# Fitting a minibinder to a cell-wall binding lipoprotein

A phenylalanine, set among methionine, leucine and valine side chains, marks a largely helical site on the target, a cell-wall binding lipoprotein from Bacillaceae.

Target sequence: MHMGGCFVKKMKYIVTMSLVLLLSACSFGETTEEKLSNILTEIYQSESDYRDVQSELNDTEKKEQANFQSMMELTKDQKEELTKQVDETAKLLDKRLELVKKESASIKKASEKMADIETLISNTKDESEKDNLKKMEEAFKNRYTAYGALTEQYNTLANLQDELYNMLVTDDAEVKEIQDKVEQVNEQNELVQKAVDKFNELTTQLNQVKEAVFASFQKGDK

Starting binder, 88 residues: MSDEDLSPELRRYVESLFKELVEEQKDDPEILEIASELFEKLKERLKEVVRKGGEDAEEEIESILIMMAMLIYFGSSNISSDLRKKGN

That phenylalanine is target Phe68, and the binder's third helix lies against it before trailing into a loop. Every structure and effect here comes from comparing computer predictions, with nothing measured. Each round changes binder residues in the template, the best design so far.

## Round 1

Met70 and Tyr73 both touch target Phe68 and Leu164. Would you rate Met70 to Phe with Tyr73 to His as positive, negative or null for affinity?

Strongly negative, by prediction, with no reliable placement of the binder. A rigid ring may fit poorly at 70, or histidine may be too polar at 73.

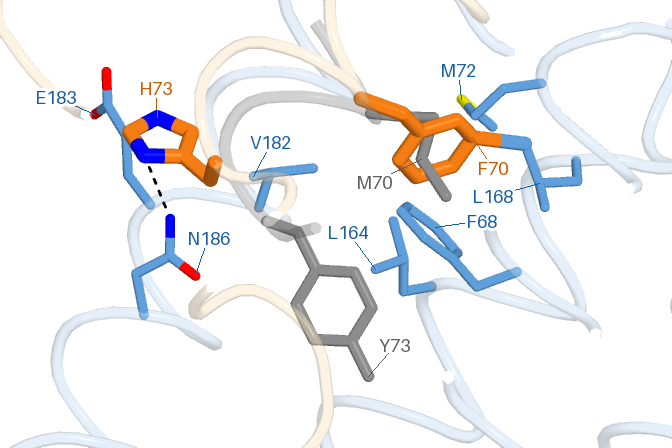
Met70 to Phe and Tyr73 to His near target Phe68 and Leu164, with old side chains gray, new ones orange and target residues blue. The close-ups each come from a single predicted structure, whose polar contacts are dashed; the text goes by what most predictions agree on, which may be fewer bonds.

## Round 2

Ser80 grazes target Glu61, and Leu83 rests on target Val196. Does Ser80 to Phe with Leu83 to Asn strengthen the binder's hold?

No, predicted binding gets far weaker, and the pose becomes uncertain. Both changes may be mismatches, setting a greasy ring beside a charge and an amide against a nonpolar surface.

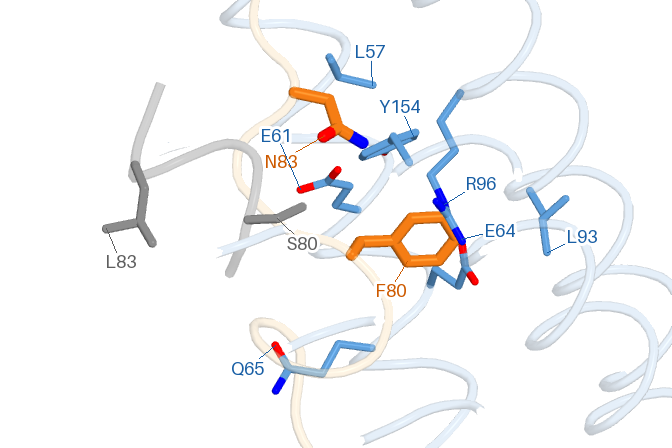
Ser80 to Phe and Leu83 to Asn, overlaid on the earlier pose, with target Leu57, Glu61 and Tyr154.

## Round 3

Glu24 meets target Asn186, Ile34 meets target Gln69, and Asp56 brushes target Lys76. Do Glu24 to Leu, Ile34 to Phe and Asp56 to Ser leave binding unchanged?

No, modelled binding drops sharply. No dependable pose remains to show why.

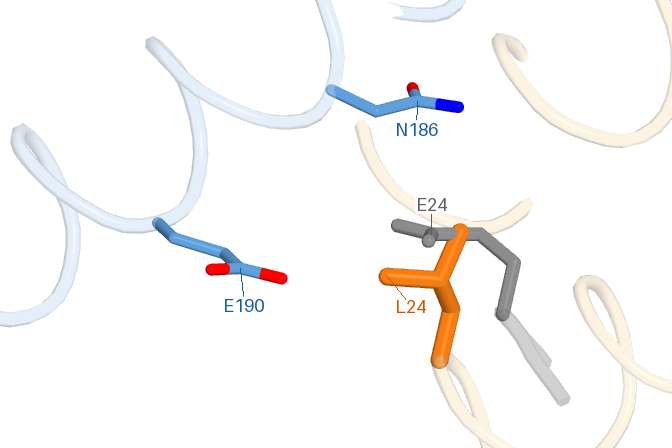
Glu24 to Leu beside target Asn186 and Glu190.

## Round 4

Ile31 skims target Gln65, Phe74 covers target Phe68 and Gln69, and Lys85 has no regular partner. How would you rate Ile31 to Thr, Phe74 to Asp and Lys85 to Tyr?

Negative for predicted affinity. The binder shifts, with Asp74 hydrogen-bonding to target Asn189 and Tyr85 reaching target Tyr44, while its second helix loses contacts. Replacing a ring with a charge beside target Phe68 is one plausible cost.

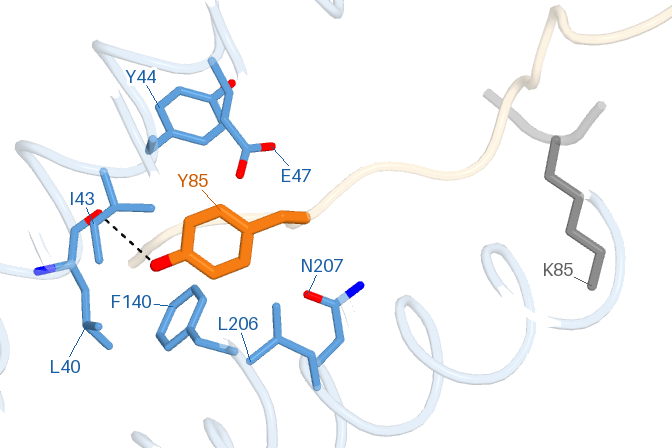
Lys85 to Tyr near target Tyr44 and Phe140, with the old binder overlaid on the new pose.

## Round 5

Glu20 just reaches target Gln179, while Met70 and Tyr73 share target Phe68 and Leu164. Do Glu20 to Tyr, Met70 to Gln and Tyr73 to Asn tighten the hold?

No, binding is expected to be much weaker, and no convincing pose emerges. Burying amides in this hydrophobic patch probably costs hydrogen bonds to water, though no change is tested alone.

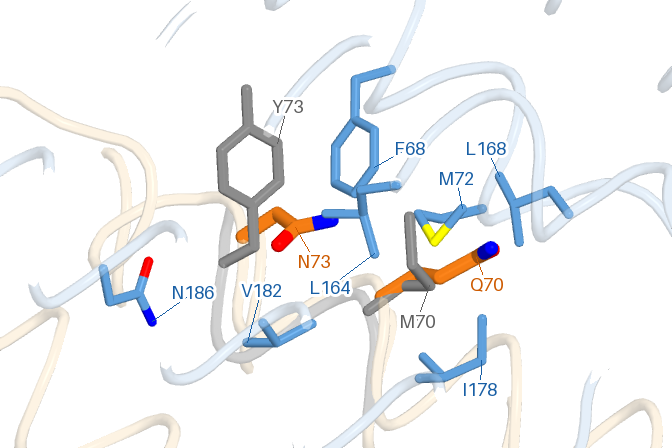
Met70 to Gln and Tyr73 to Asn, overlaid on the earlier pose, near target Phe68 and Leu164.

## Round 6

Ile31 skims target Gln65, Lys85 is largely free, and Asn88 lightly meets target Tyr44. Is binding unchanged by Ile31 to Tyr, Lys85 to Ile and Asn88 to Ala?

No, computed binding falls steeply. Ala88 settles against target Arg143 and Leu206, but binder Glu24 and Tyr73 lose packing with target Asn186 and Tyr165, respectively. These small shifts hardly explain such a drop.

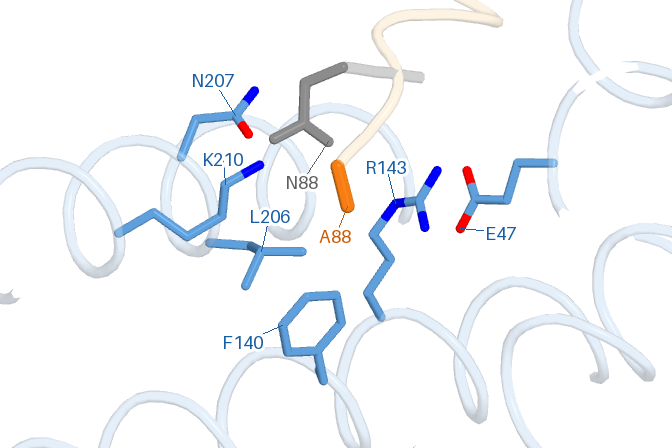
Asn88 to Ala near target Arg143, Leu206 and Lys210.

## Round 7

Ser63 makes only glancing contact with target Lys76. Is Ser63 to Tyr positive, negative or null for affinity?

Positive, the prediction says, and Tyr63 joins the template. It lies along target Leu74, Thr75 and Lys76 and hydrogen-bonds to that leucine's backbone. The ring probably covers loop surface that serine cannot reach.

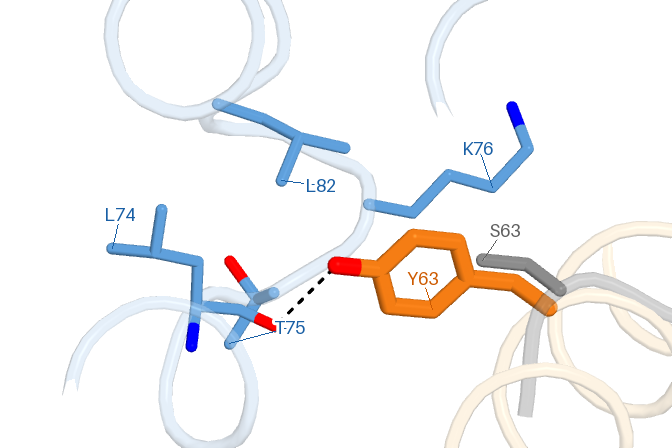
Ser63 to Tyr beside target Leu74, Thr75 and Lys76.

## Round 8

Ala69 scarcely reaches target Ile178, Gln179 and Val182, and Ser77 brushes target Glu61. Do Ala69 to Val and Ser77 to Leu strengthen the hold?

Yes, predicted binding strengthens, and both carry forward. Val69 presses against alanine's three neighbors, while Leu77 meets target Glu64, Gln65 and Phe68. Either larger side chain, or both, may help by burying more nonpolar surface.

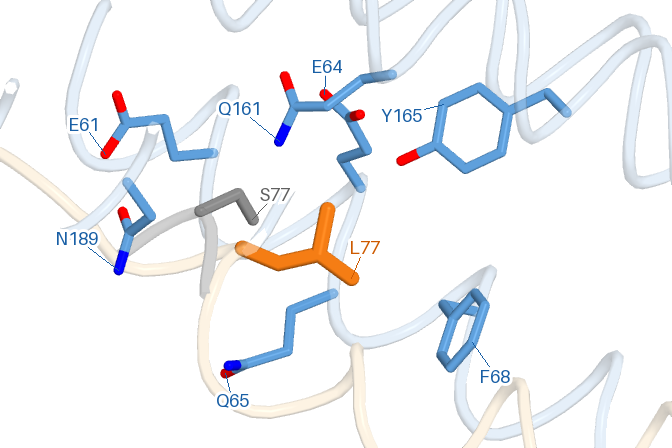
Ser77 to Leu near target Glu64, Gln65 and Phe68.

## Round 9

Met67 sits against target Met72 and Leu168. Does Met67 to Phe leave binding unchanged?

Yes, about unchanged as modelled, so the template keeps methionine. Phe67 touches target Met72 and Leu82, while binder Tyr63 loses its hold on target Leu74. Either hydrophobic side chain seems acceptable.

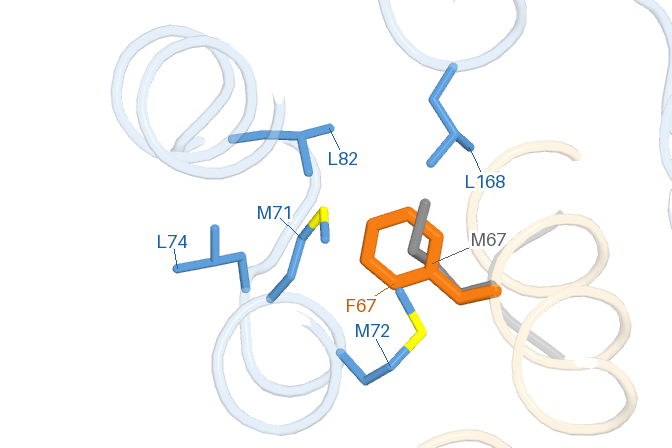
Met67 to Phe among target Met72, Leu82 and Leu168.

## Round 10

Tyr63 lies on the target's Leu74 to Lys76 stretch and hydrogen-bonds to its backbone. How would you rate Tyr63 to Phe?

Null for predicted affinity, and tyrosine stays. Phe63 covers the same stretch and reaches target Leu82 without a hydroxyl, suggesting that the ring supplies most of the advantage over serine.

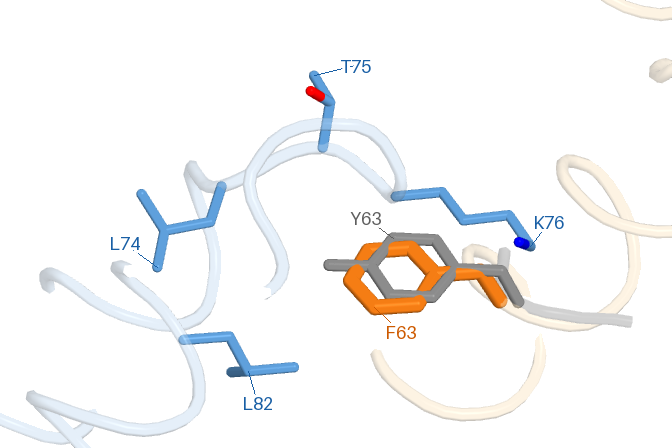
Tyr63 to Phe beside target Leu74, Lys76 and Leu82.

## Round 11

Glu24 touches target Asn186, Ile79 rests on target Leu157, and Asp82 grazes target Asn58. Do Glu24 to Tyr, Ile79 to Gln and Asp82 to Arg strengthen binding?

No, computed binding stays roughly where it was, and the template stands. Tyr24 keeps its partner, Gln79 makes only faint contacts, and Arg82 has no lasting ones. Isoleucine's packing here may be dispensable.

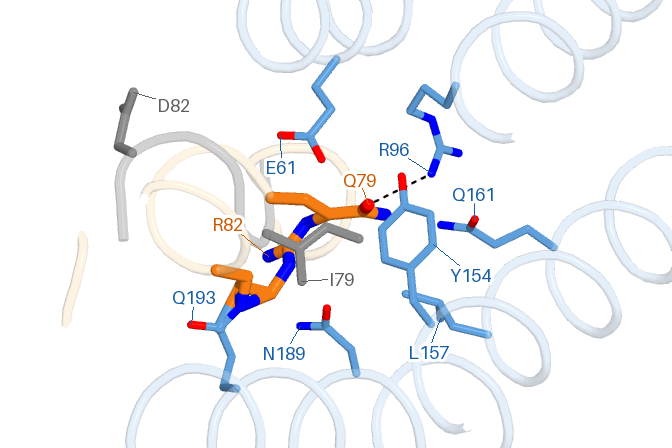
Ile79 to Gln and Asp82 to Arg near target Glu61, Leu157 and Gln193.

## Round 12

Tyr73 sits in the hydrophobic patch and hydrogen-bonds to target Gln161 and Tyr165. Asp82 grazes target Asn58, and Arg84 forms a salt bridge with target Glu103. Do Tyr73 to Val, Asp82 to Lys and Arg84 to Asn leave binding unchanged?

No, predicted binding goes up, and all three enter the template. Val73 still meets target Phe68, Leu164, Val182 and Val185, while binder Ser76 now bonds to target Gln161. Lys82 hydrogen-bonds to target Gln193, and both new loop residues make backbone hydrogen bonds with target Asn200. The helix and tail may seat better, but no single change can take the credit.

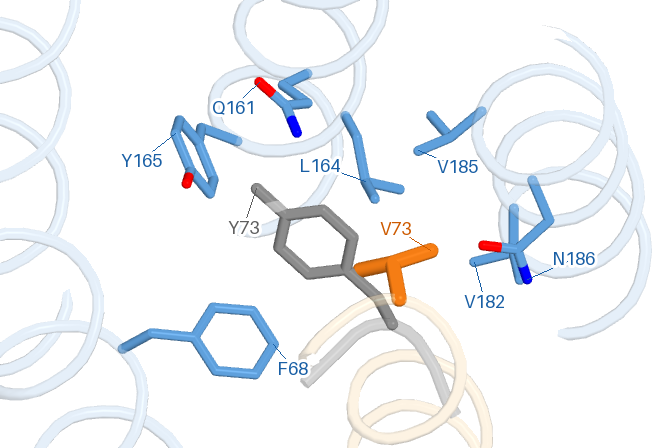
Tyr73 to Val among target Phe68, Gln161, Leu164 and Val185.

## Round 13

Glu24 touches target Asn186, Glu59 pairs with target Lys76, and Val69 meets target Ile178 and Val182. Are Glu24 to Asp, Glu59 to Asp and Val69 to Thr together positive, negative or null?

Null for expected affinity, so none is kept. Asp24 hydrogen-bonds to the same asparagine, and Asp59 touches the lysine without the salt bridge. Thr69 preserves valine's contacts, probably because their shapes are alike.

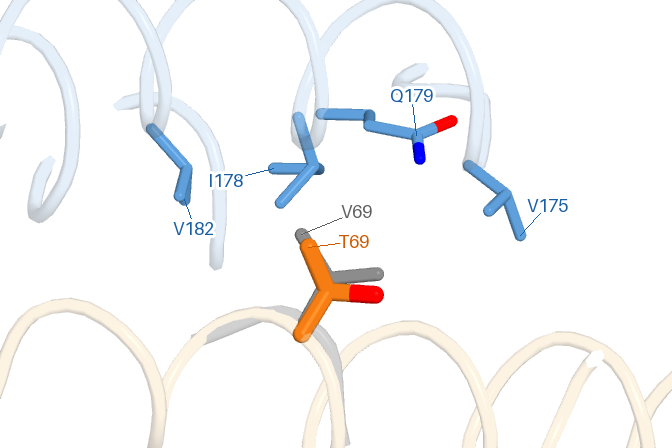
Val69 to Thr against target Ile178, Gln179 and Val182.

## Round 14

Glu59 has its salt bridge to target Lys76, and Ile66 leans on target Val175 and Ile178. Do Glu59 to Arg and Ile66 to Tyr improve the hold?

No, modelled binding weakens, and the template stands. Arg59 puts positive charge beside the lysine. Tyr66 keeps isoleucine's partners and bonds to the backbone of target Ala173, but binder Leu65 loses target Val175. Repulsion, crowding or both could be responsible.

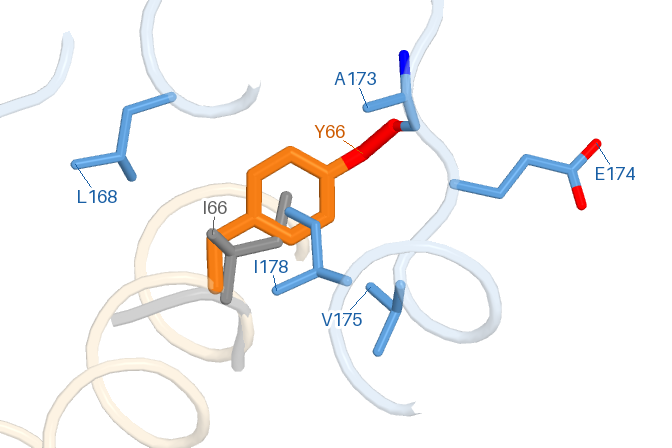
Ile66 to Tyr near target Ala173, Val175 and Ile178.

## Round 15

Ser81 brushes target Asn58, and Gly87's backbone hydrogen-bonds to target Lys210. Is binding unchanged by Ser81 to Thr and Gly87 to His?

Yes, it is predicted to be about the same, and neither is kept. Thr81 rests on that asparagine, while His87 bonds to target Glu47 and Lys210. The cost of ordering a flexible tail may offset the added contacts.

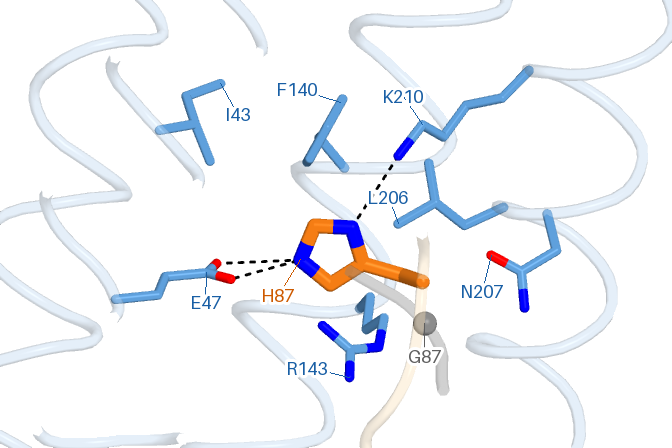
Gly87 to His near target Glu47, Phe140 and Lys210.

## Round 16

Leu17 skims target Gln179, Leu38 meets target Gln69 and Glu73, and Gly87 bonds to target Lys210. How would you rate Leu17 to Tyr, Leu38 to Ile and Gly87 to Ala?

Null for computed affinity, leaving the template as it is. Tyr17 and Ala87 touch only lightly, and Ile38 keeps just target Gln69. New backbone hydrogen bonds from binder Lys85 and Asn88 may compensate.

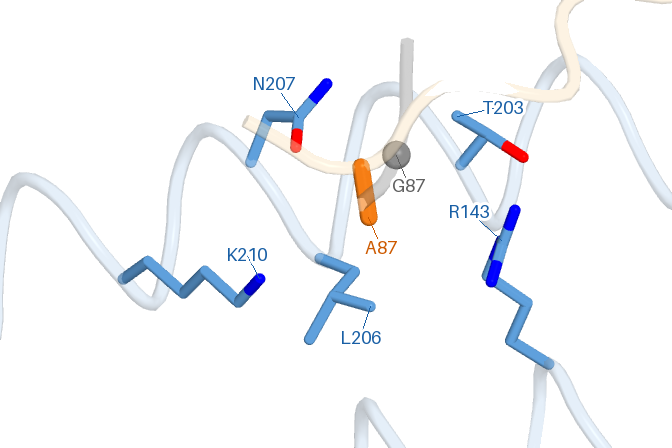
Gly87 to Ala near target Leu206, Asn207 and Lys210.

## Round 17

Lys86 hydrogen-bonds through its backbone to target Asn207. Does Lys86 to Ala strengthen binding?

No, predicted binding holds about level, and lysine stays. Ala86 has no consistent contact, so both that bond and the lysine side chain seem to contribute little.

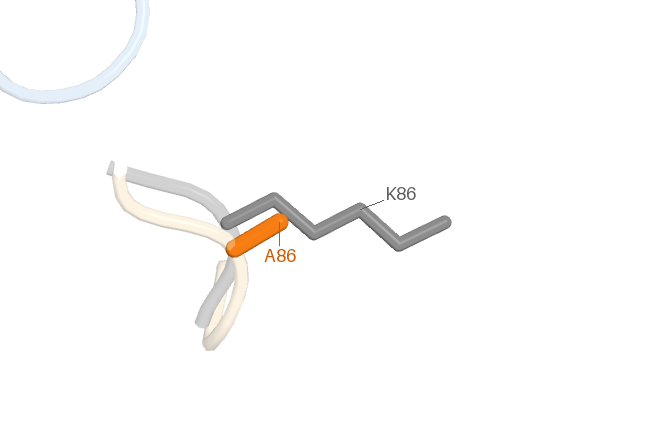
Lys86 to Ala, with no target residue near enough to draw.

## Round 18

Asn78 grazes target Gln65, and Leu83 nestles among target Leu150, Val196 and Phe199. Do Asn78 to Tyr and Leu83 to Ile leave binding unchanged?

Yes, essentially unchanged in the prediction, and neither carries forward. Tyr78 leans on the glutamine, and Ile83 keeps leucine's partners, suggesting that this patch accepts either branched hydrophobic side chain.

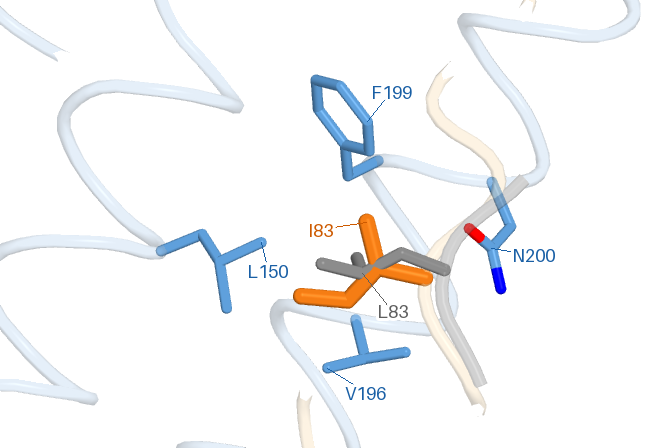
Leu83 to Ile among target Leu150, Val196 and Phe199.

## What the target wants

The best design comes from round 12 and is predicted to bind far better than the start. It carries Ser63 to Tyr, Ala69 to Val, Tyr73 to Val, Ser77 to Leu, Asp82 to Lys and Arg84 to Asn.

Final binder: MSDEDLSPELRRYVESLFKELVEEQKDDPEILEIASELFEKLKERLKEVVRKGGEDAEEEIEYILIMMVMLIVFGSLNISSKLNKKGN

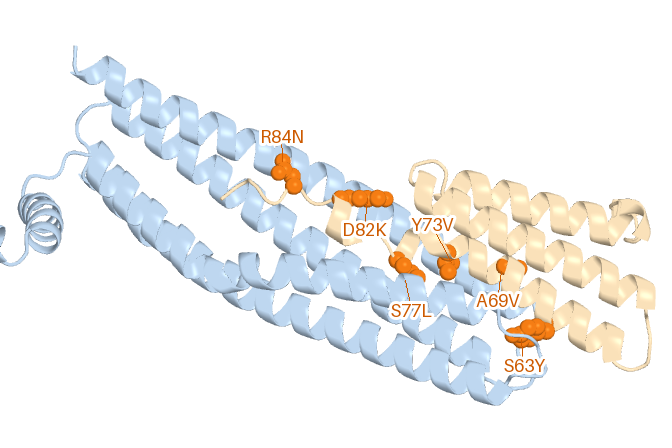
The final complex, with the target pale blue, the binder pale orange and side chains that differ from the start as orange spheres.

The predictions favor a hydrophobic face on the binder's third helix. Ile66, Met67, Val69, Met70, Val73, Phe74 and Leu77 cover the surface around target Phe68, Met72, Leu164, Ile178 and Val182. The clearest single gain is an aromatic ring at binder position 63, where tyrosine and phenylalanine serve about equally.

In the binder's tail, they favor leucine or isoleucine at 83, flanked by polar residues that hydrogen-bond to target Gln193 and Asn200. Extra contacts near the tip bring no predicted gain.

The warnings are less certain, since each comes from combined changes. The predictions argue against replacing binder Met70 alongside a polar substitution at 73, placing a charge at 74, pairing a ring at 80 with a polar residue at 83, or combining positive charge at 59 with extra bulk at 66.